Client: Which surface of the target does this minibinder cover?

Consultant: It lies across a largely hydrophobic face of strands and neighbouring loops on a T4 RNA ligase 1-like N-terminal domain-containing protein from Candidatus Woesearchaeota. All structures and binding changes here are computed, not measured.

Client: The target sequence is: MKEPAEINSELIKEELFKDWKKLHPNSFLSHFFAVLPSIDFMSLSEDNWELGFFDPESKKITVFNRSNKNWVIKPADDVFKKETDSLEELKLQEIKLKTEEAFARFQEESKNAFPKEVCGQGFLILQKWNGSTVWNFTFITRTLKFANLKINANDGSLFEQNLIDLVDKKTGV

The starting binder is: QKPFSSEEALEFLARFARALRAARERLEEDGDEGGSEEDRREIASLISAFIRFARRNPHAFALISPEELYEELRR

Modelled complex:
């Protein structure tokens, strides 16, 4: 499995990226996104990765993804406006925890944090968060809750854990 | 194409949460019959919509708090 830095290195050499970058000289890498079929690292394929680049001038993100060894660019799209001024560049040199290690940390911490929950499918976002680089895992549990864990990409420590139950029968009390 | 506001994101998540709650309640109440195939397909469709929302709004999940979502659900 290629690591994020290797994937980015391949993208920035592509003619479609170089052509795009000339028109967007102040844009920067904001995140990686992957849909996760399960909590198993082996379920992640290289075609799952998407790379987002934020243009501070237009306030839009352009997404590049890989399909069958080819790079595809998606049209620039708007960013969630609440925090557009707080988007930070993802610094690849800050990523010391490899992808498989991040999954292992997620599996370990989820057993401690959510011992009664069984995770199904979800997604992974590698991003800057509050000045730190995080492996941000979100899975939907069998009980239909959102299990979220933010793991420090530099040292593997746990920043945050949330189990969000959208089905709360006590909302009137 | 308009930018996705924080208010629009919260409204989407609240509508999604209500639909998910309703589907979950039907499954729990139908325990003697087991869940219907229709209910299972609805839940899978809701999960897919949630993941598509996250794909389009990757930074929203770092920023939307459970408290904000629960408040929108009361509306």
């Amino acid at each position: 499995m290629k690591e994020p830095a290797e994937i980015n290195s391949e993208l920035i050499k592509e003619e479609l990226f170089k052509d795009w970058k000339k028109l967007h000289p102040n844009s920067f890498l904001s995140h990686f996104f992957a849909v996760l079929p399960s909590i198993d690292f082996m379920s992640l394929s290289e075609d799952n990765w998407e790379l987002g680049f934020f243009d501070p001038e237009s306030k839009k993100i352009t997404v590049f993804n890989r399909s069958n060894k080819n790079w595809v660019i998606k049209p620039a799209d708007d960013v969630f406006k609440k925090e557009t001024d707080s988007l930070e560049e993802l610094k690849l040199q800050e990523i010391k925890l490899k992808t498989e290690e991040a999954f292992a940390r997620f599996q370990e911490e989820s057993k401690n944090a959510f011992p009664k929950e069984v995770c199904g499918q979800g997604f992974l976002i590698l991003q800057k968060w509050n000045g730190s680089t995080v492996w941000n895992f979100t899975f939907i549990t069998r009980t239909l809750k959102f299990a979220n864990l933010k793991i420090n990409a530099n040292d593997g420590s746990l920043f945050e854990q949330n189990l969000i139950d959208l089905v709360d029968k006590k909302t009137g009390v | 194409q308009k930018p996705f506001s924080s208010e629009e994101a919260l409204e989407f998540l609240a509508r999604f949460a209500r639909a998910l709650r309703a589907a979950r309640e039907r499954l729990e109440e139908d325990g003697d019959e087991g869940g219907s195939e229709e209910d299972r397909r609805e839940i899978a469709s809701l999960i897919s919509a949630f993941i598509r929302f996250a794909r389009r709004n990757p930074h929203a999940f770092a920023l939307i708090s459970p408290e904000e979502l629960y408040e929108e659900l009361r509306r």

What happens with the binder swaps P3L and R24V?

Consultant: The variant is predicted to bind more tightly and becomes the incumbent, the base for further swaps. In the opening loop, L3 leaves target D78 and grazes V79 and F80. In helix 1, V24 keeps target V167 but loses L144 and the D165 salt bridge. That bridge appears dispensable, though neither swap can be credited alone.

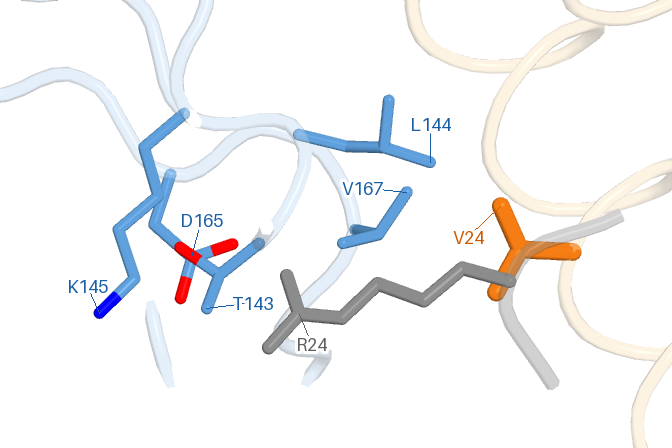
R24V beside target L144, D165 and V167, with the old side chain gray, the new one orange and target residues blue. In every panel, a dashed line is a polar contact in that particular model; the description keeps to bonds found in a majority of the models.

Client: And F61Y, Y70F and R74K?

Consultant: Predicted binding is greatly reduced, with no reliable pose. In the incumbent, F61 meets target F123 and T138, Y70 meets I164 and T171, and R74 skims G172. Burying a new hydroxyl at binder position 61 could be costly, but the effects are inseparable.

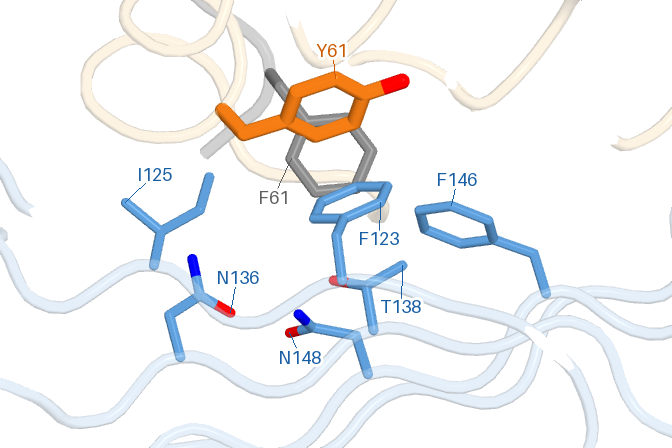
F61Y near target F123, T138 and F146.

Client: How about A17F, R21K and F50P?

Consultant: They score far below the incumbent, leaving the placement uncertain. Binder A17 and R21 normally meet target L166, while F50 rests against target F123 and F146. Proline may disrupt helix 2 as well as removing that ring, although the other swaps could contribute.

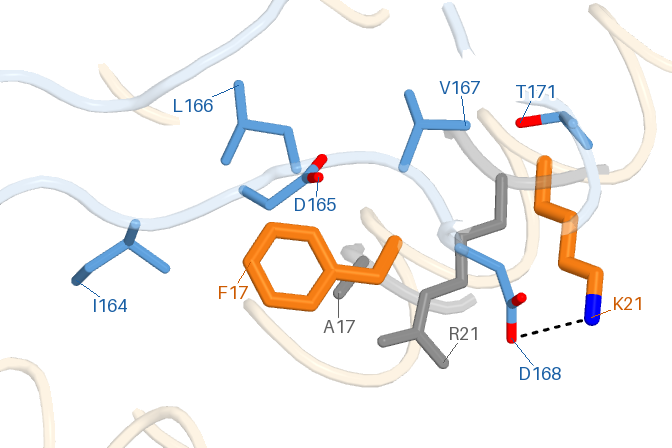
R21K and A17F near target L166 and V167.

Client: What does P66L do?

Consultant: It is expected to reduce affinity. In helix 4, leucine keeps target I164 but loses N162, and binder R21 loses its hydrogen bond to the target's L166 backbone. Proline's rigidity may help position this helix.

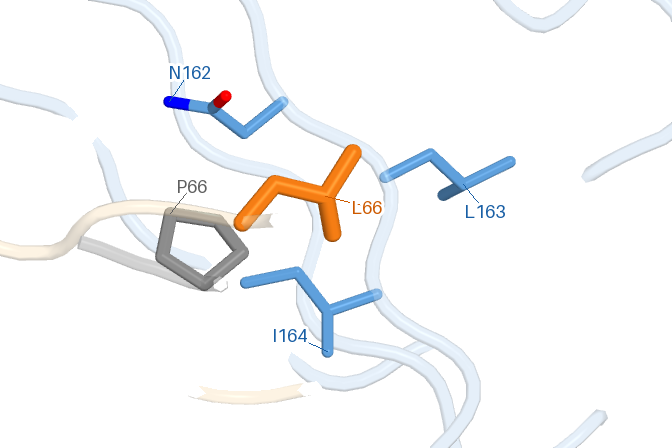
P66L beside target N162 and I164.

Client: What about S6M with A54Y?

Consultant: The pair underperforms badly in silico and has no dependable pose. The incumbent's S6 only brushes target F80 and K82, whereas its A54, in helix 2, sits against target F123. Tyrosine may be too bulky there, though it is not tested alone.

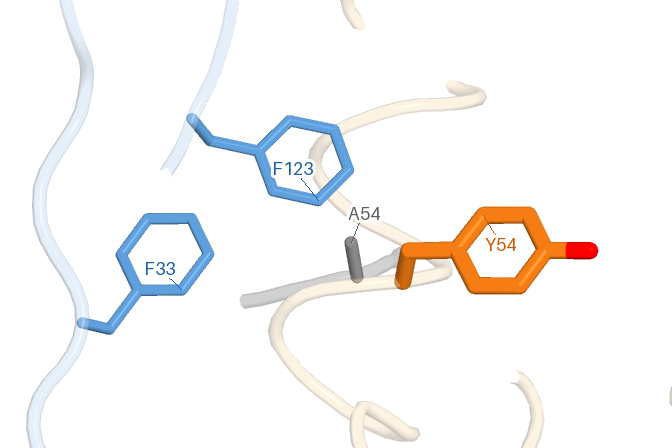
A54Y laid onto the earlier pose, with target F33 and F123.

Client: And A62Q?

Consultant: This variant is predicted to bind much more weakly. The helix 3 residue trades a backbone hydrogen bond with target W129 for glancing contacts around L87 and Q127. The binder shifts, suggesting that the longer side chain fits poorly in this setting.

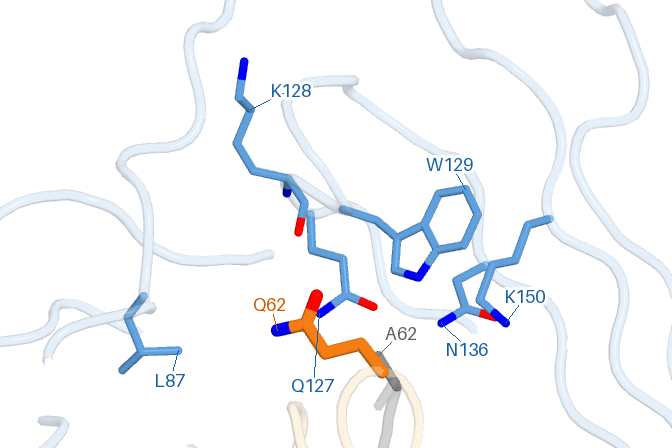
A62Q near target L87, Q127 and W129.

Client: How do L20M, H59Q and Y70L fare?

Consultant: Together they score far below the incumbent. Binder M20 adds target L144, Q59 exchanges target S30 for V79, and L70 keeps target I164 but loses T171. A salt bridge from binder R56 to target D77 also disappears. These modest changes do not clearly explain so large a drop.

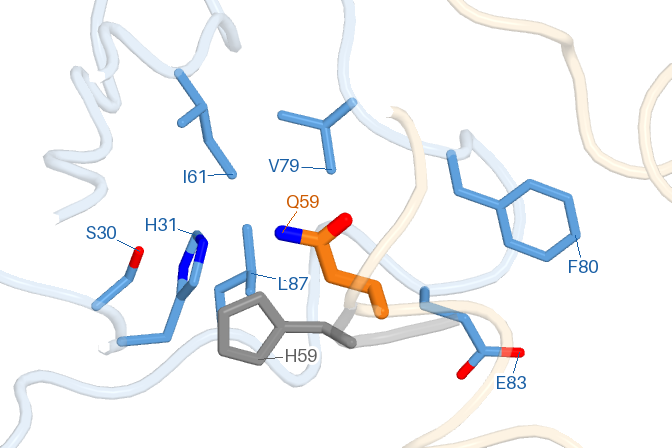
H59Q near target S30, V79 and L87.

Client: What comes of F16N?

Consultant: Predicted binding is sharply reduced, and no trustworthy pose emerges. F16, in helix 1, lies against target F146 and L166. Small, polar asparagine is probably a poor substitute in such greasy surroundings.

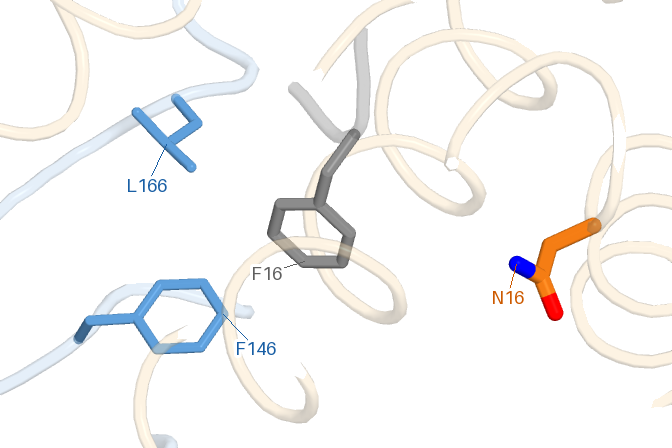
F16N laid onto the earlier pose, with target F146 and L166.

Client: And R21Y, V24A and A62P?

Consultant: They are expected to reduce affinity greatly, with the pose unresolved. Binder R21 and V24 normally cover target V167, and A62 makes its backbone hydrogen bond with target W129. Tyrosine may not reproduce arginine's bond to target L166, alanine offers less surface, and proline could distort helix 3. Any of these might matter.

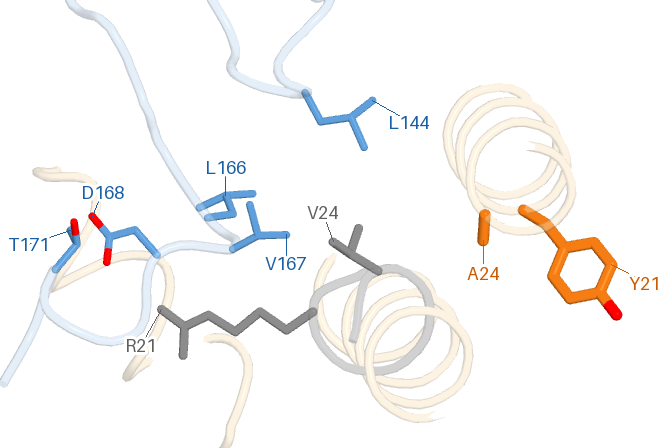
R21Y and V24A laid onto the earlier pose, with target L166 and V167.

Client: What about S5N, A62Q and Y70V?

Consultant: This combination outperforms the incumbent in silico and replaces it. The pose shifts, and binder N5, where serine made only faint contact, forms a backbone hydrogen bond with target V79. Binder Q62 leaves target W129 to hydrogen bond with H31 and Q127, the latter through backbone. Binder V70 keeps target I164 and trades T171 for F146, a suitably nonpolar partner. Since A62Q alone scores poorly, its fit seems to depend on one or both companions.

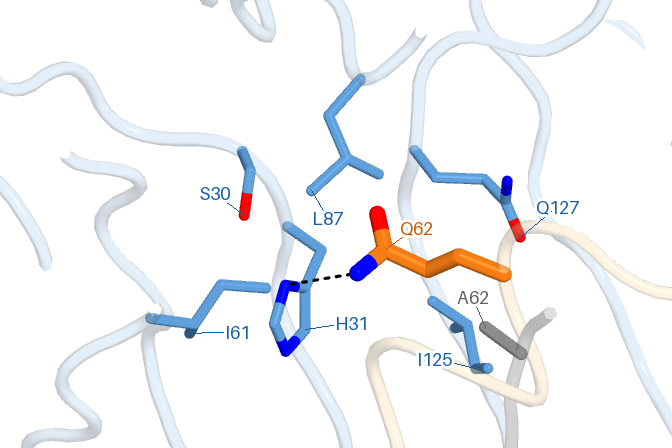
A62Q with the old binder laid onto the new pose, near target H31, L87, I125 and Q127.

Client: How does I51R do?

Consultant: It is predicted to bind far more weakly and cannot be placed reliably. I51, in helix 2, nestles among target V35, Q121, G122 and F123. Arginine would probably bury a charge in this mostly nonpolar patch.

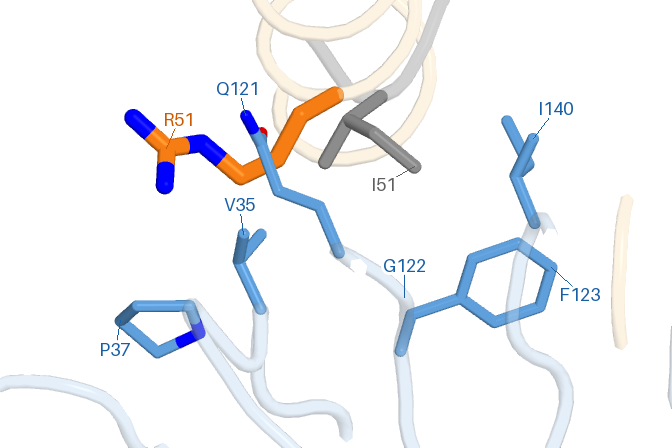
I51R near target V35, Q121, G122 and F123.

Client: And I64P?

Consultant: That scores far below the incumbent. This binder loop residue loses target F80 and only grazes target I164 as the pose moves. Losing hydrophobic contact and constraining the loop plausibly outweigh the contacts that helix 1 regains.

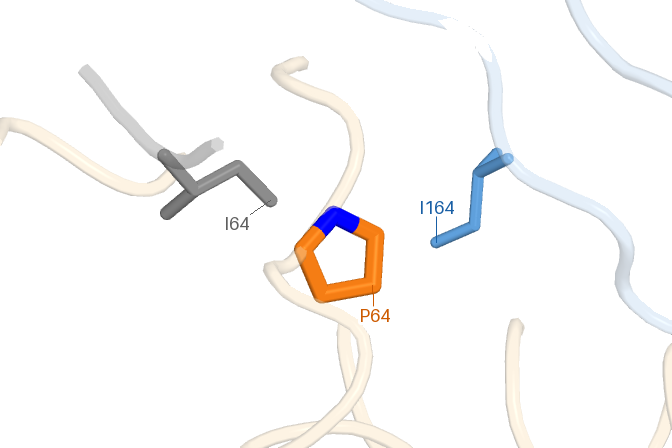
I64P with the old binder laid onto the new pose, near target I164.

Client: What happens with F4S, S48L and R55M?

Consultant: Predicted binding is much reduced, without a credible pose. In the incumbent, F4 touches target F80, S48 hydrogen bonds to target Q121, and R55 lies across target F33 and V35 while forming a salt bridge with E50. The swaps remove a ring, a hydroxyl and a charge together, so none can be singled out.

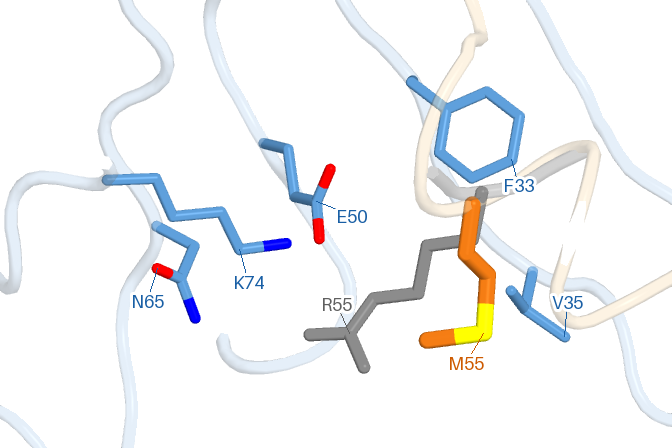
R55M near target F33, V35, E50 and K74.

Client: What about P58T?

Consultant: It is expected to enhance affinity, and the variant becomes the incumbent. In helix 3, threonine retains proline's contacts with target H31 and F33 and adds a hydrogen bond to H31, a likely source of the gain. Binder R55 also gains a backbone hydrogen bond with target K74, and binder L73 reaches target F146.

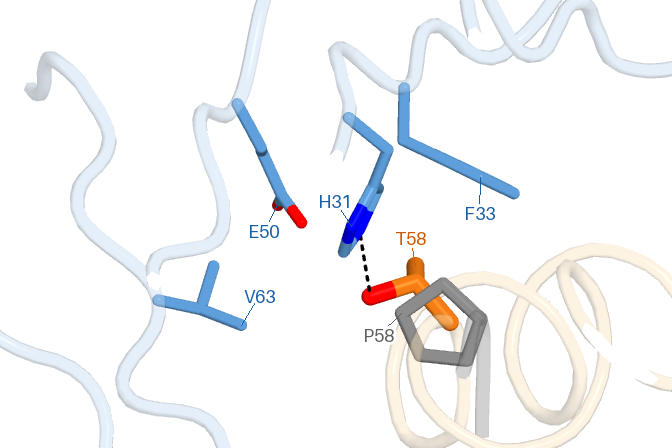
P58T beside target H31 and F33.

Client: And F16L?

Consultant: It underperforms by a wide margin in silico. Binder F16 now only brushes target L166, and leucine makes no lasting contact. Binder R55 also loses its bond with target K74. Those losses seem too small to explain the result, so the ring may support the binder's own fold.

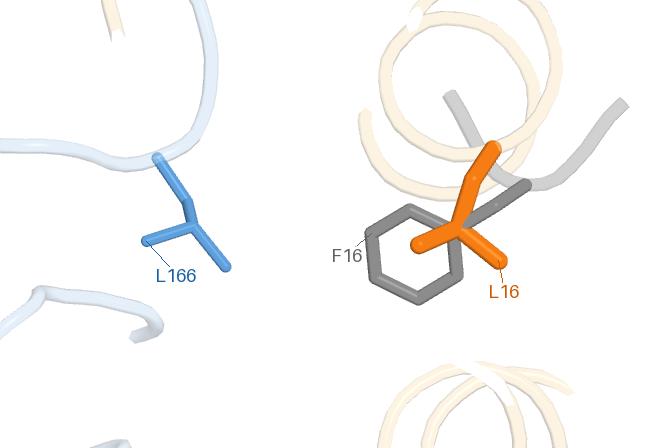
F16L near target L166.

Client: What does E67K do?

Consultant: Predicted binding is essentially unchanged, so the incumbent stays. Either side chain in helix 4 leans on target I164, suggesting that charge matters little here. Binder L73 loses target F146 without evident cost.

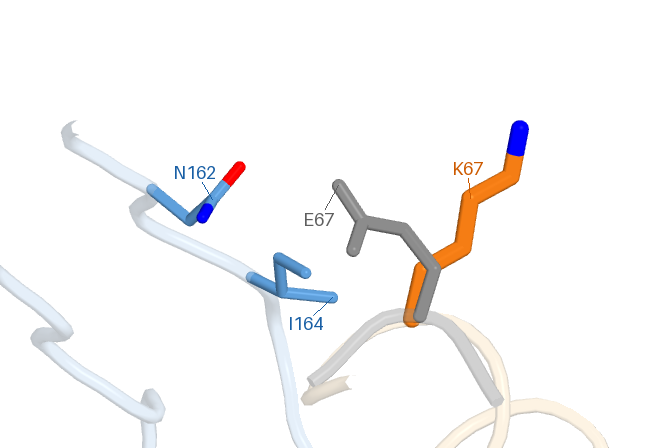
E67K beside target N162 and I164.

Client: Which design is best overall?

Consultant: The one carrying P3L, S5N, R24V, P58T, A62Q and Y70V, which is predicted to bind far more tightly than the start, with a confidently modelled interface.

Its sequence is: QKLFNSEEALEFLARFARALRAAVERLEEDGDEGGSEEDRREIASLISAFIRFARRNTHAFQLISPEELVEELRR

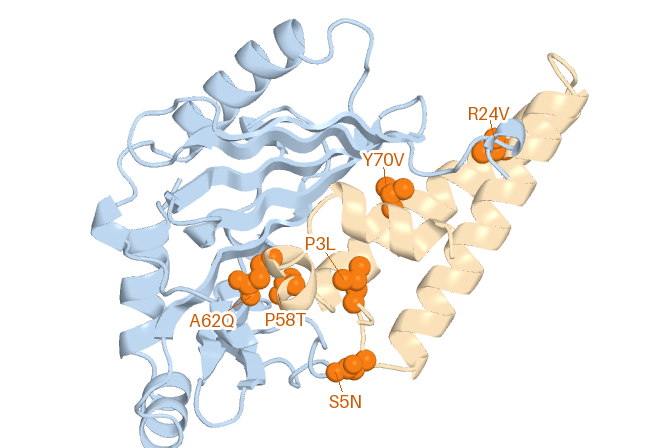
The final complex, with the target pale blue, the binder pale orange and side chains that differ from the start as orange spheres.

Client: So what does this target want from a binder?

Consultant: The predictions favor a hydrophobic centre. The binder's I47, F50, I51, small A54 and F61 cover target V35, F123, I140 and F146. Binder L69 and V70 extend that cover around target F146 and I164, while binder L20 meets target L166 and V167.

Around it, they favor polar side chains with partners: binder S48 with target Q121, positively charged R55 with target E50, and T58 and Q62 with target H31. Of the retained swaps, only P58T shows a predicted benefit alone, and A62Q is favored only alongside S5N and Y70V.

They also favor keeping the binder's aromatic F16 and rigid P66, and avoiding arginine at 51 or proline at 64. Proline at 50 or 62 and a bulky ring at 54 look risky too, though that evidence comes only from combined swaps.